# A minibinder against a Companilactobacillus S-layer protein

The binder covers a patch of short strands and loops on the S-layer protein C-terminal domain-containing protein from Companilactobacillus. This surface offers an exposed strand edge, several nonpolar side chains and a polar corner around an arginine.

Target sequence: MMSTTVFASDVTNDDYAITDEDGNSVTNNLDLDNFGVTVTSSSAQLYDINGNKISASLNQGTSWKTDNERYIGDSVYYRVSTNGYVNSSDVYLYKPINEVIKAMGDKPVVLYNNQGQLIKNSNRALAPGSTWRTDRVITVDHISYYRVSTNEFAVLSDISYVN

Starting binder, 88 residues: PELLIEIDALDGESIMRAFYDKEKRVIYLERQKGDDVYQYVIFLESDDVDENIKGAKKEILQIINDMNILSDEQKQQFLDAVEKRLRQ

Predicted complex (target, then binder):
């Protein structure tokens, strides 16, 4: 398909090789299998396949399926509709899951935000040994974090799966 | 830990509880949803009881607002029960 994926015109659009600093050819986009994005900015401007603004935006806190990661200039974009992309700076990328995790060890498990940063000014944590259903995993700097509430994540090294 | 309050939530399937552990200086805030028991620990880190009450109420309110399964009246009952106990 050219997509069944709904580009208005395939012929002029999106698949070209770019050259990395070592001289290797790479493509300007990657297919994503079963990912979503959630808007973290106050709004997420929509862009077309060429990186031009569309007269539309997505509201903060909304979540959208994404099937394509696209590089335009020095920026990364995620496709969220037939012709619409969001800049990666306005969202976080996640993989949907449905698992139960356990807070491992005898100490409370500290919580991270959707950027993999320790949540500041918080006096709460997961109780030791508590179990949590998790619906999202994110990866930041090669570290996996599992969502336990709307904006709180536990790092993989502090949890185990419960089967 | 000492049970402070237990409320049947509006989702028809959850029970919310708060416990106080004076020795460990913590509040446990728990949601039981069927067989799943989610439990936060909230730290009472100050020697000033008013600061601990303010902090605990802030953390509890953020958690129960995010869960969005309690009425405003139920939320206030939760906060009041914790404050009442911590002032003792």
């Amino acid at each position: 398909m050219m997509s069944t994926t709904v580009f208005a015109s395939d012929v002029t659009n999106d698949d070209y090789a770019i050259t990395d600093e070592d001289g290797n050819s790479v493509t300007n986009n990657l297919d994503l299998d079963n990912f979503g994005v959630t808007v973290t900015s106050s709004s997420a401007q929509l862009y077309d396949i060429n990186g031009n603004k569309i007269s539309a935006s997505l509201n903060q806190g909304t979540s959208w399926k994404t099937d394509n990661e696209r590089y335009i200039g020095d920026s990364v974009y995620y496709r969220v509709s037939t012709n619409g992309y969001v800049n990666s700076s306005d969202v976080y990328l996640y993989k949907p899951i449905n698992e139960v995790i356990k807070a491992m060890g005898d100490k409370p498990v500290v919580l991270y935000n959707n950027q993999g940063q320790l949540i500041k000014n918080s006096n709460r944590a997961l109780a030791p040994g508590s179990t949590w259903r998790t619906d999202r995993v994110i990866t930041v700097d090669h570290i996996s974090y599992y969502r336990v509430s709307t904006n709180e994540f536990a790092v993989l090294s502090d949890i185990s799966y419960v089967n | 830990p000492e049970l402070l309050i237990e409320i049947d939530a509006l989702d028809g399937e959850s029970i919310m509880r708060a416990f106080y552990d004076k020795e460990k200086r913590v509040i446990y805030l728990e949601r039981q949803k069927g067989d799943d028991v989610y439990q936060y620990v909230i730290f009472l880190e100050s020697d000033d009881v008013d600061e601990n009450i303010k902090g605990a109420k802030k953390e509890i309110l953020q958690i129960i607002n995010d869960m969005n399964i309690l009425s405003d009246e139920q939320k206030q009952q939760f906060l009041d029960a914790v404050e009442k106990r911590l002032r003792q």

All structures here are computed, and every effect on binding is a prediction from the modelled interface rather than a measurement.

In the starting design, binder strand 4 makes backbone hydrogen bonds with target N123, A125 and A127, while binder helix 1 reaches target N123, R124 and T150. Each variant makes one replacement in the template, meaning the best design so far.

## 1. I42L

Binder I42, on strand 4, only grazes target N123 and R124. Replacing it with leucine is predicted to weaken binding sharply, and the starting design remains the template. The variant cannot be placed reliably on the target. Such slight contacts do not explain this, though a β-branched residue may help hold the strand in shape.

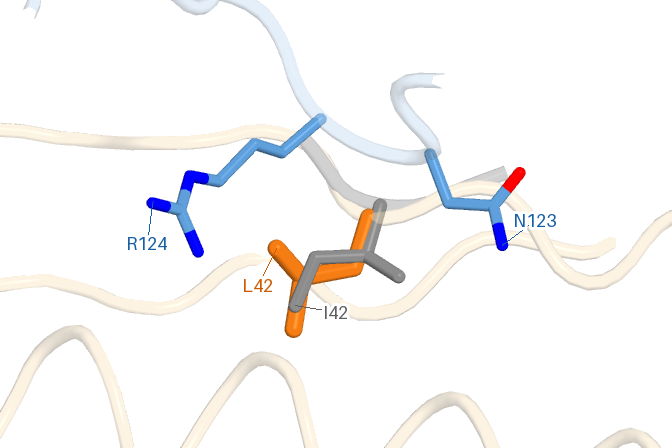
Binder I42L beside target N123 and R124, with the old side chain gray, the new one orange and target residues blue. These views use one predicted model apiece and draw its polar contacts as dashes; the text follows the consensus of the predictions, so the two can differ.

## 2. Q62F

On helix 1, binder Q62 hydrogen-bonds to target R124. With phenylalanine here, the variant badly underperforms in silico and is set aside. Its position on the target is uncertain, but a likely cost is that the bulky ring has no oxygen to accept a hydrogen bond from the arginine.

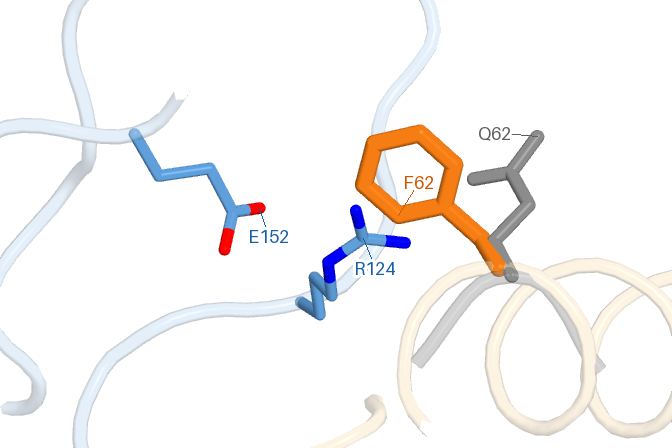
Q62F laid onto the template's pose, with target R124 and E152.

## 3. F43Y

Binder F43, on strand 4, rests against target P108, N123, R124 and A125, and its backbone pairs with that of N123. Tyrosine adds a hydroxyl to the ring. Predicted binding weakens greatly, so phenylalanine stays. No dependable complex emerges, perhaps because the hydroxyl would be partly buried without a hydrogen-bond partner.

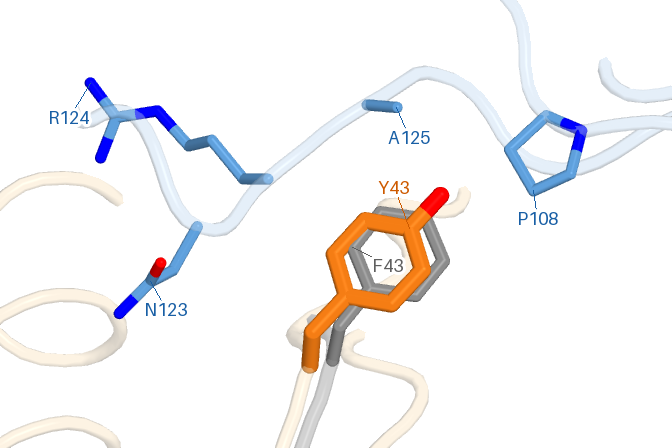
F43Y among target P108, N123, R124 and A125.

## 4. E59Q

Binder E59, on helix 1, lies against target N123 and R124, hydrogen-bonding to the backbone of the first and forming a salt bridge with the second. Glutamine underperforms by a wide margin in silico and is dropped. The binding arrangement becomes uncertain. A side chain this long may need the attraction to R124 to offset the cost of fitting it in.

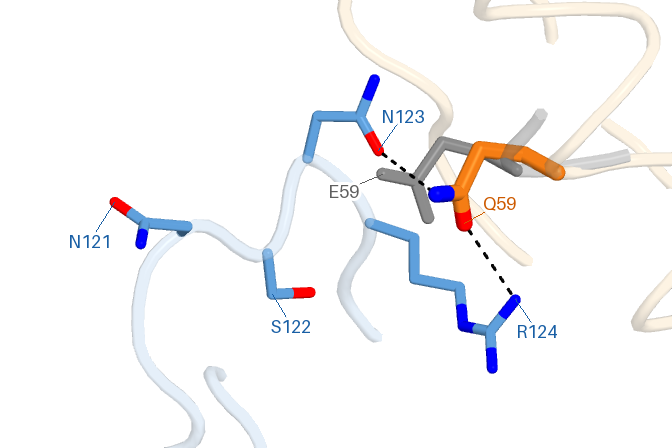
E59Q alongside target N121, S122, N123 and R124.

## 5. Y40W

From strand 4, binder Y40 contacts target R124, L126 and W132 and hydrogen-bonds to target E152. Tryptophan is predicted to weaken binding severely, and the template is unchanged. Of those contacts, only the one with W132 survives. The larger indole probably fits this site poorly, and it lacks the hydroxyl that suits E152.

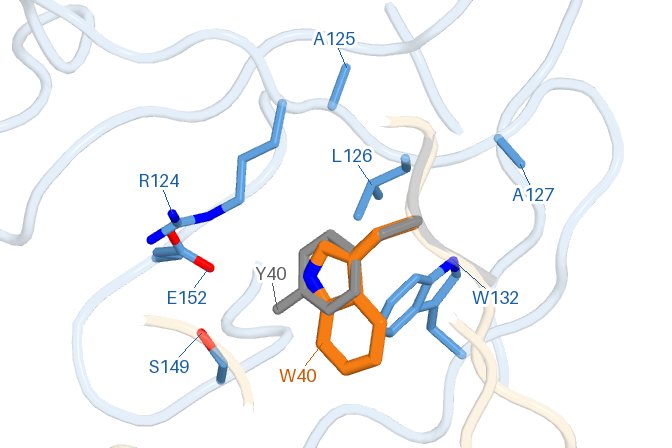
Y40W with target R124, A125, L126, A127, W132, S149 and E152.

## 6. I63R

Binder I63 sets a nonpolar side chain from helix 1 against target R124. The arginine variant falls far below the template in silico and is discarded. It gives no trustworthy placement to inspect, but repulsion between neighbouring arginines and the loss of compact packing are plausible causes.

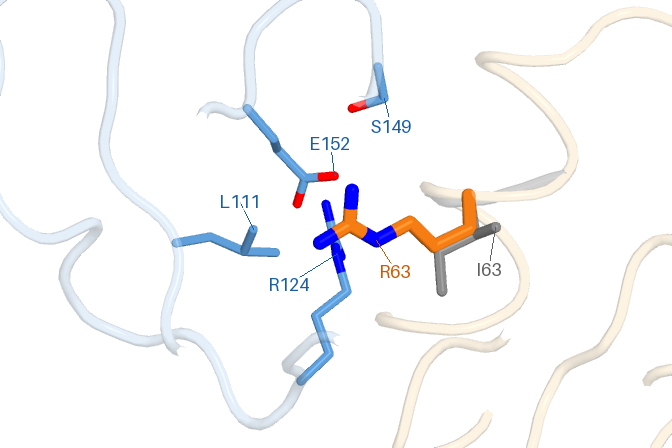
I63R superimposed on the template's pose, with target L111, R124, S149 and E152.

## 7. Q62D

Here binder Q62, with its hydrogen bond to target R124, becomes aspartate. The replacement is predicted to strengthen binding, and this variant becomes the template. D62 forms a salt bridge with R124. Taken with the phenylalanine variant, this suggests that the arginine favors an oxygen acceptor at this position, preferably a charged one.

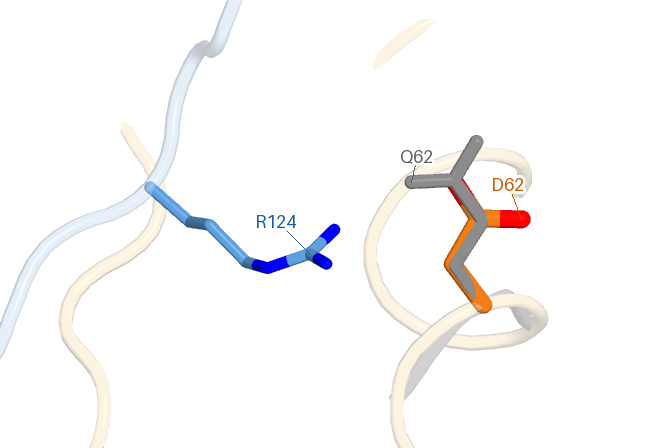
Q62D next to target R124.

## 8. E59S

In the template carrying D62, serine replaces binder E59, which makes a salt bridge with target R124 and a hydrogen bond to the target N123 backbone. The variant outperforms the template in silico and takes its place.

S59 hydrogen-bonds to both N123 and R124, and the backbone of binder G55 gains a hydrogen bond to N123. Binder Y28 and V41 lose contact with target A127. Glutamine also removed the charge and fared far worse, so serine's advantage may be its size, which could let the helix settle closer. D62 may also make a second acid dispensable, but glutamine was tried without it, so the two explanations cannot be separated.

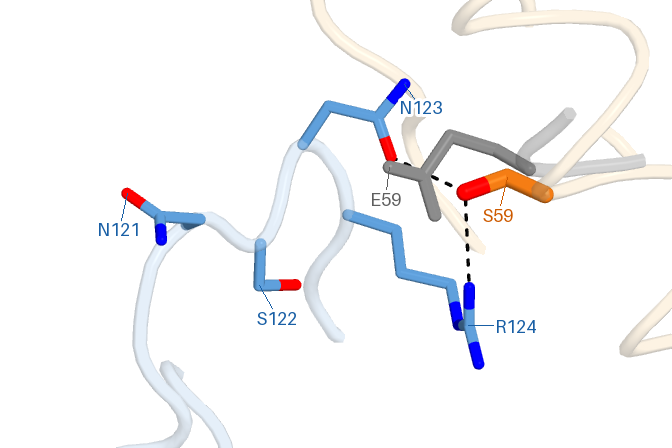
E59S beside target N121, S122, N123 and R124.

## 9. V41I

Binder V41, on strand 4, touches target P108 and A125 and pairs with the A125 backbone. Isoleucine leaves predicted binding essentially unchanged, so valine is retained. I41 keeps these contacts and also reaches target A127, as does binder Y28. Target R133 gains a salt bridge from binder D36 and a contact from binder Y38. The added contacts bring no evident benefit, and either β-branched residue seems adequate.

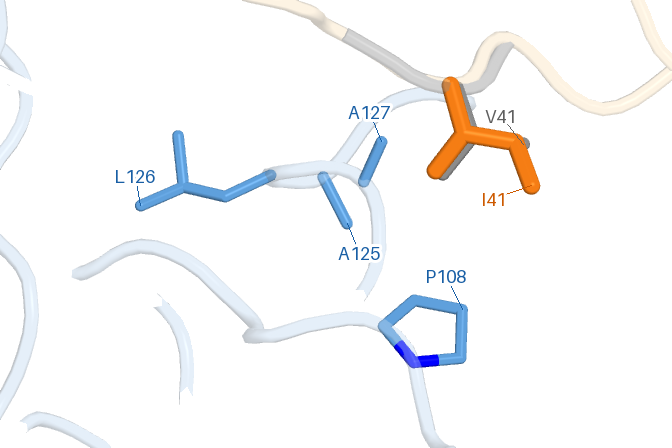
V41I with target P108, A125, L126 and A127.

## 10. F43M

Methionine replaces binder F43, which covers target P108, N123, R124 and A125. The variant runs level with the template in silico and is not carried forward. M43 preserves the backbone pairing with N123 and touches N123 and R124, but loses P108 and A125. Binder Y28 picks up target A127, and binder D36 and Y38 engage target R133. A sizeable nonpolar side chain apparently serves here even without a ring.

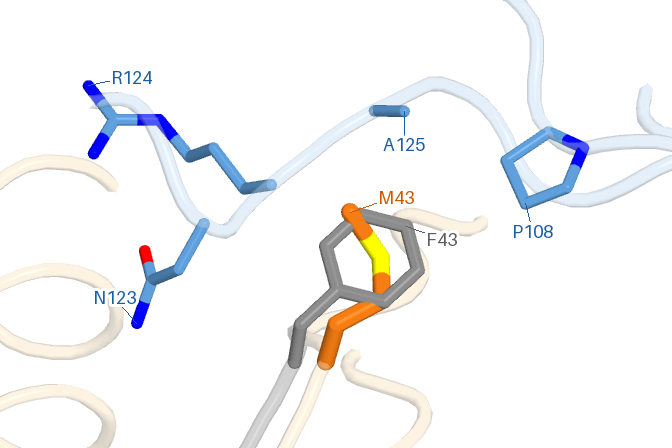
F43M against target P108, N123, R124 and A125.

## 11. G55N

Binder G55, on helix 1, hydrogen-bonds through its backbone to target N123. Changing it to asparagine makes no appreciable difference to computed binding, and glycine stays. N55 makes the same bond, while binder Y38 gains contact with target R133. Because the bond uses the main chain, the side chain probably matters little.

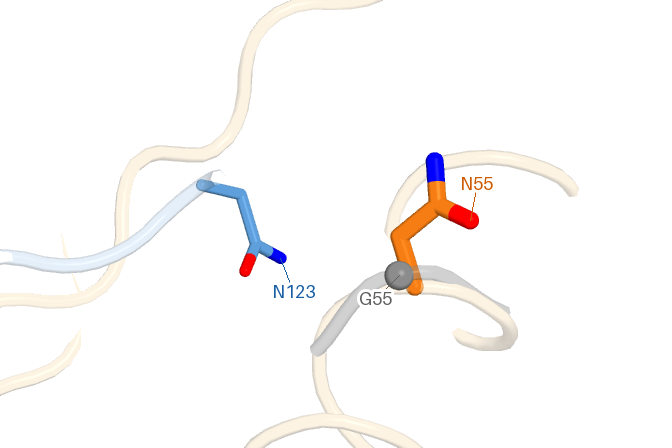
G55N near target N123.

## 12. G55Q

The same binder glycine, with its backbone bond to target N123, now becomes glutamine. In silico the variant roughly matches the template, which is kept. The bond persists, binder Y28 and V41 touch target A127, and binder Y38 touches target R133. Like asparagine, the longer amide seems to be accommodated without finding a partner on the target.

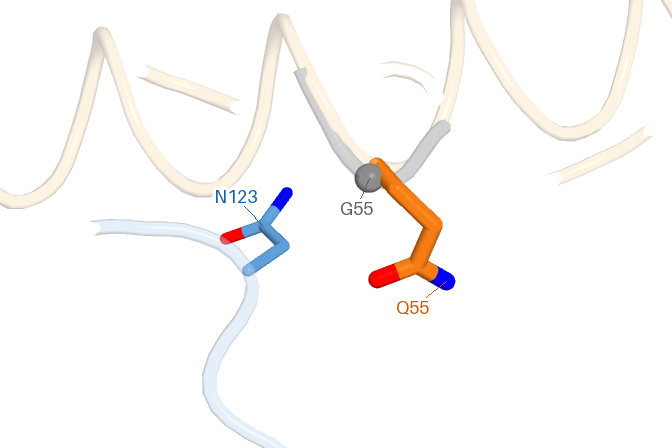
G55Q shown with target N123.

## 13. F43N

Asparagine takes the place of binder F43 against target P108, N123, R124 and A125. A large loss of binding is predicted, and the variant is dropped. No reliable bound arrangement is found. Since methionine is tolerated while tyrosine and asparagine are not, this site appears to need nonpolar bulk without a polar tip.

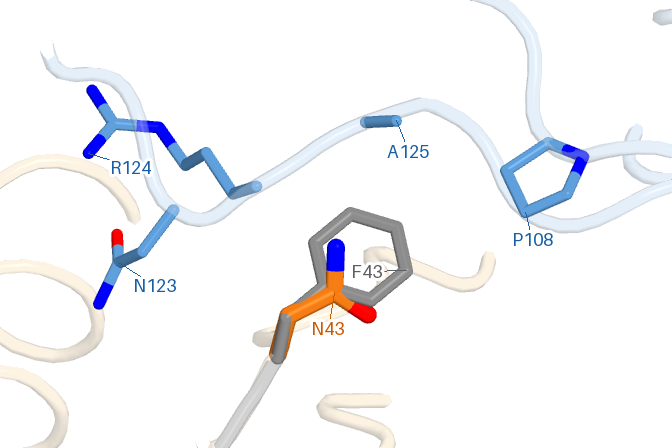
F43N overlaid on the template's pose, with target P108, N123, R124 and A125.

## 14. Q39Y

Binder Q39, on strand 4, sits against target A127, and their backbones are hydrogen-bonded. The tyrosine variant underperforms heavily in silico, leaving the template as it is. Where it would sit on the target is unclear. Tyrosine could in principle make the same backbone bond, so the contacts offer no clear explanation, although a rigid ring might crowd the paired strands.

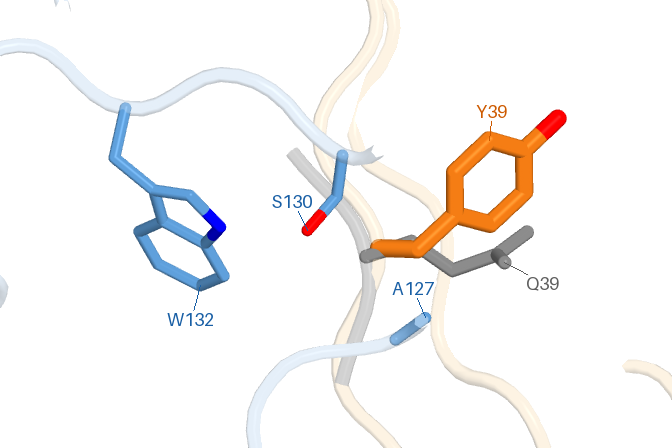
Q39Y placed on the template's pose, with target A127, S130 and W132.

## 15. D36V

Binder D36, early in strand 4, makes only marginal contact with target T131. Valine is predicted to strengthen binding and joins D62 and S59 in the template.

V36 nestles against target V100, T131 and W132. The backbones of binder V37 and Y38 gain hydrogen bonds to T131, and binder Y28 regains target A127. Valine probably helps in two ways: it suits this largely nonpolar patch better than a carboxylate, and its preference for an extended backbone may lengthen the strand pairing.

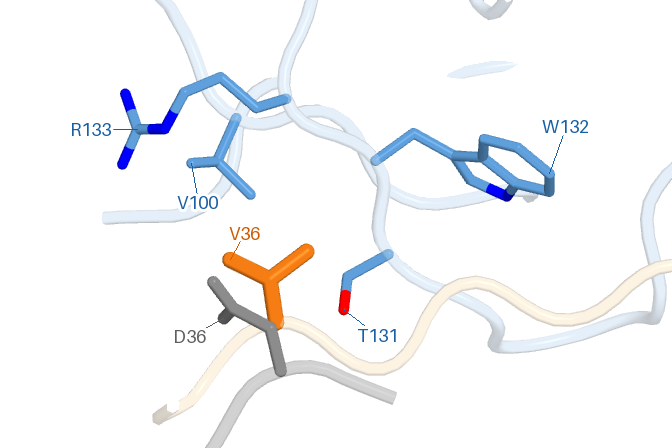
D36V with target V100, T131, W132 and R133.

## 16. S59Y

Tyrosine replaces binder S59, which hydrogen-bonds to target N123 and R124. Modelled binding is much weaker, so serine is kept. Y59 lies against target S122 and N123 and bonds to the backbones of target N121 and N123. However, the bond to R124 disappears, as does the one from binder G55 to N123. The ring may hold the helix away, consistent with a preference for a small residue here.

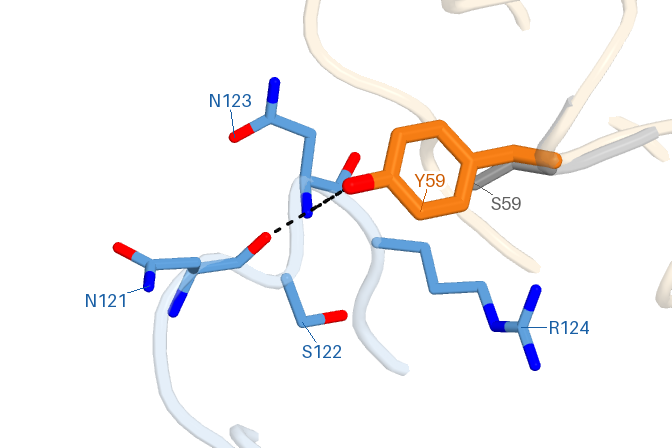
S59Y alongside target N121, S122, N123 and R124.

## The best design

The best design is variant 15, which carries Q62D, E59S and D36V. It far outperforms the starting design in silico, and its interface is predicted with confidence.

Final sequence: PELLIEIDALDGESIMRAFYDKEKRVIYLERQKGDVVYQYVIFLESDDVDENIKGAKKSILDIINDMNILSDEQKQQFLDAVEKRLRQ

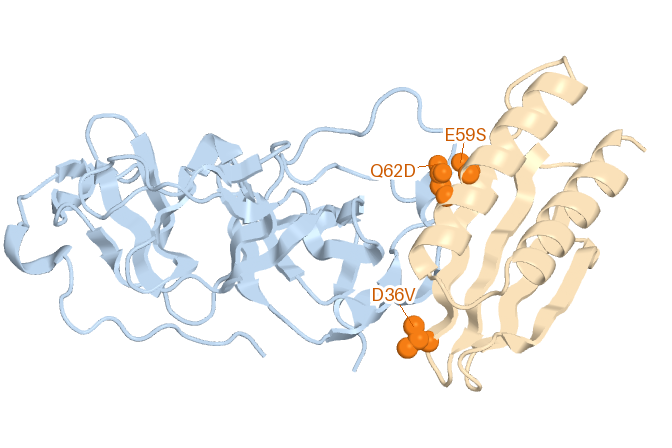
The whole final complex, with the target pale blue, the binder pale orange and the side chains from D36V, E59S and Q62D as orange spheres.

## What this target wants from a binder

The predictions favor a binder strand that pairs with the target backbone at N123, A125, A127 and T131. Along that strand, they favor a small β-branched hydrophobe at position 36 against target V100 and W132, and tyrosine at 40 to cover target L126 and W132 while bonding to E152. Binder position 41 accepts valine or isoleucine, and 43 accepts phenylalanine or methionine.

On the helix, the predictions favor surrounding target R124 with a small hydrogen-bonding residue at 59, an acid at 62 and a nonpolar side chain at 63. Position 55 contributes through its backbone and tolerates either amide. Binder Y28, Y38 and D66 contact target A127, W132 and T150 respectively, but their side-chain preferences are untested.

The replacements to avoid, by these predictions, are aromatic rings at binder positions 39, 59 and 62, tryptophan at 40, polar groups at 43 and arginine at 63. Even the conservative I42L and E59Q are strongly disfavored in the starting design. Extra contacts alone are a poor guide, since those gained with target R133 come with no improvement in predicted binding.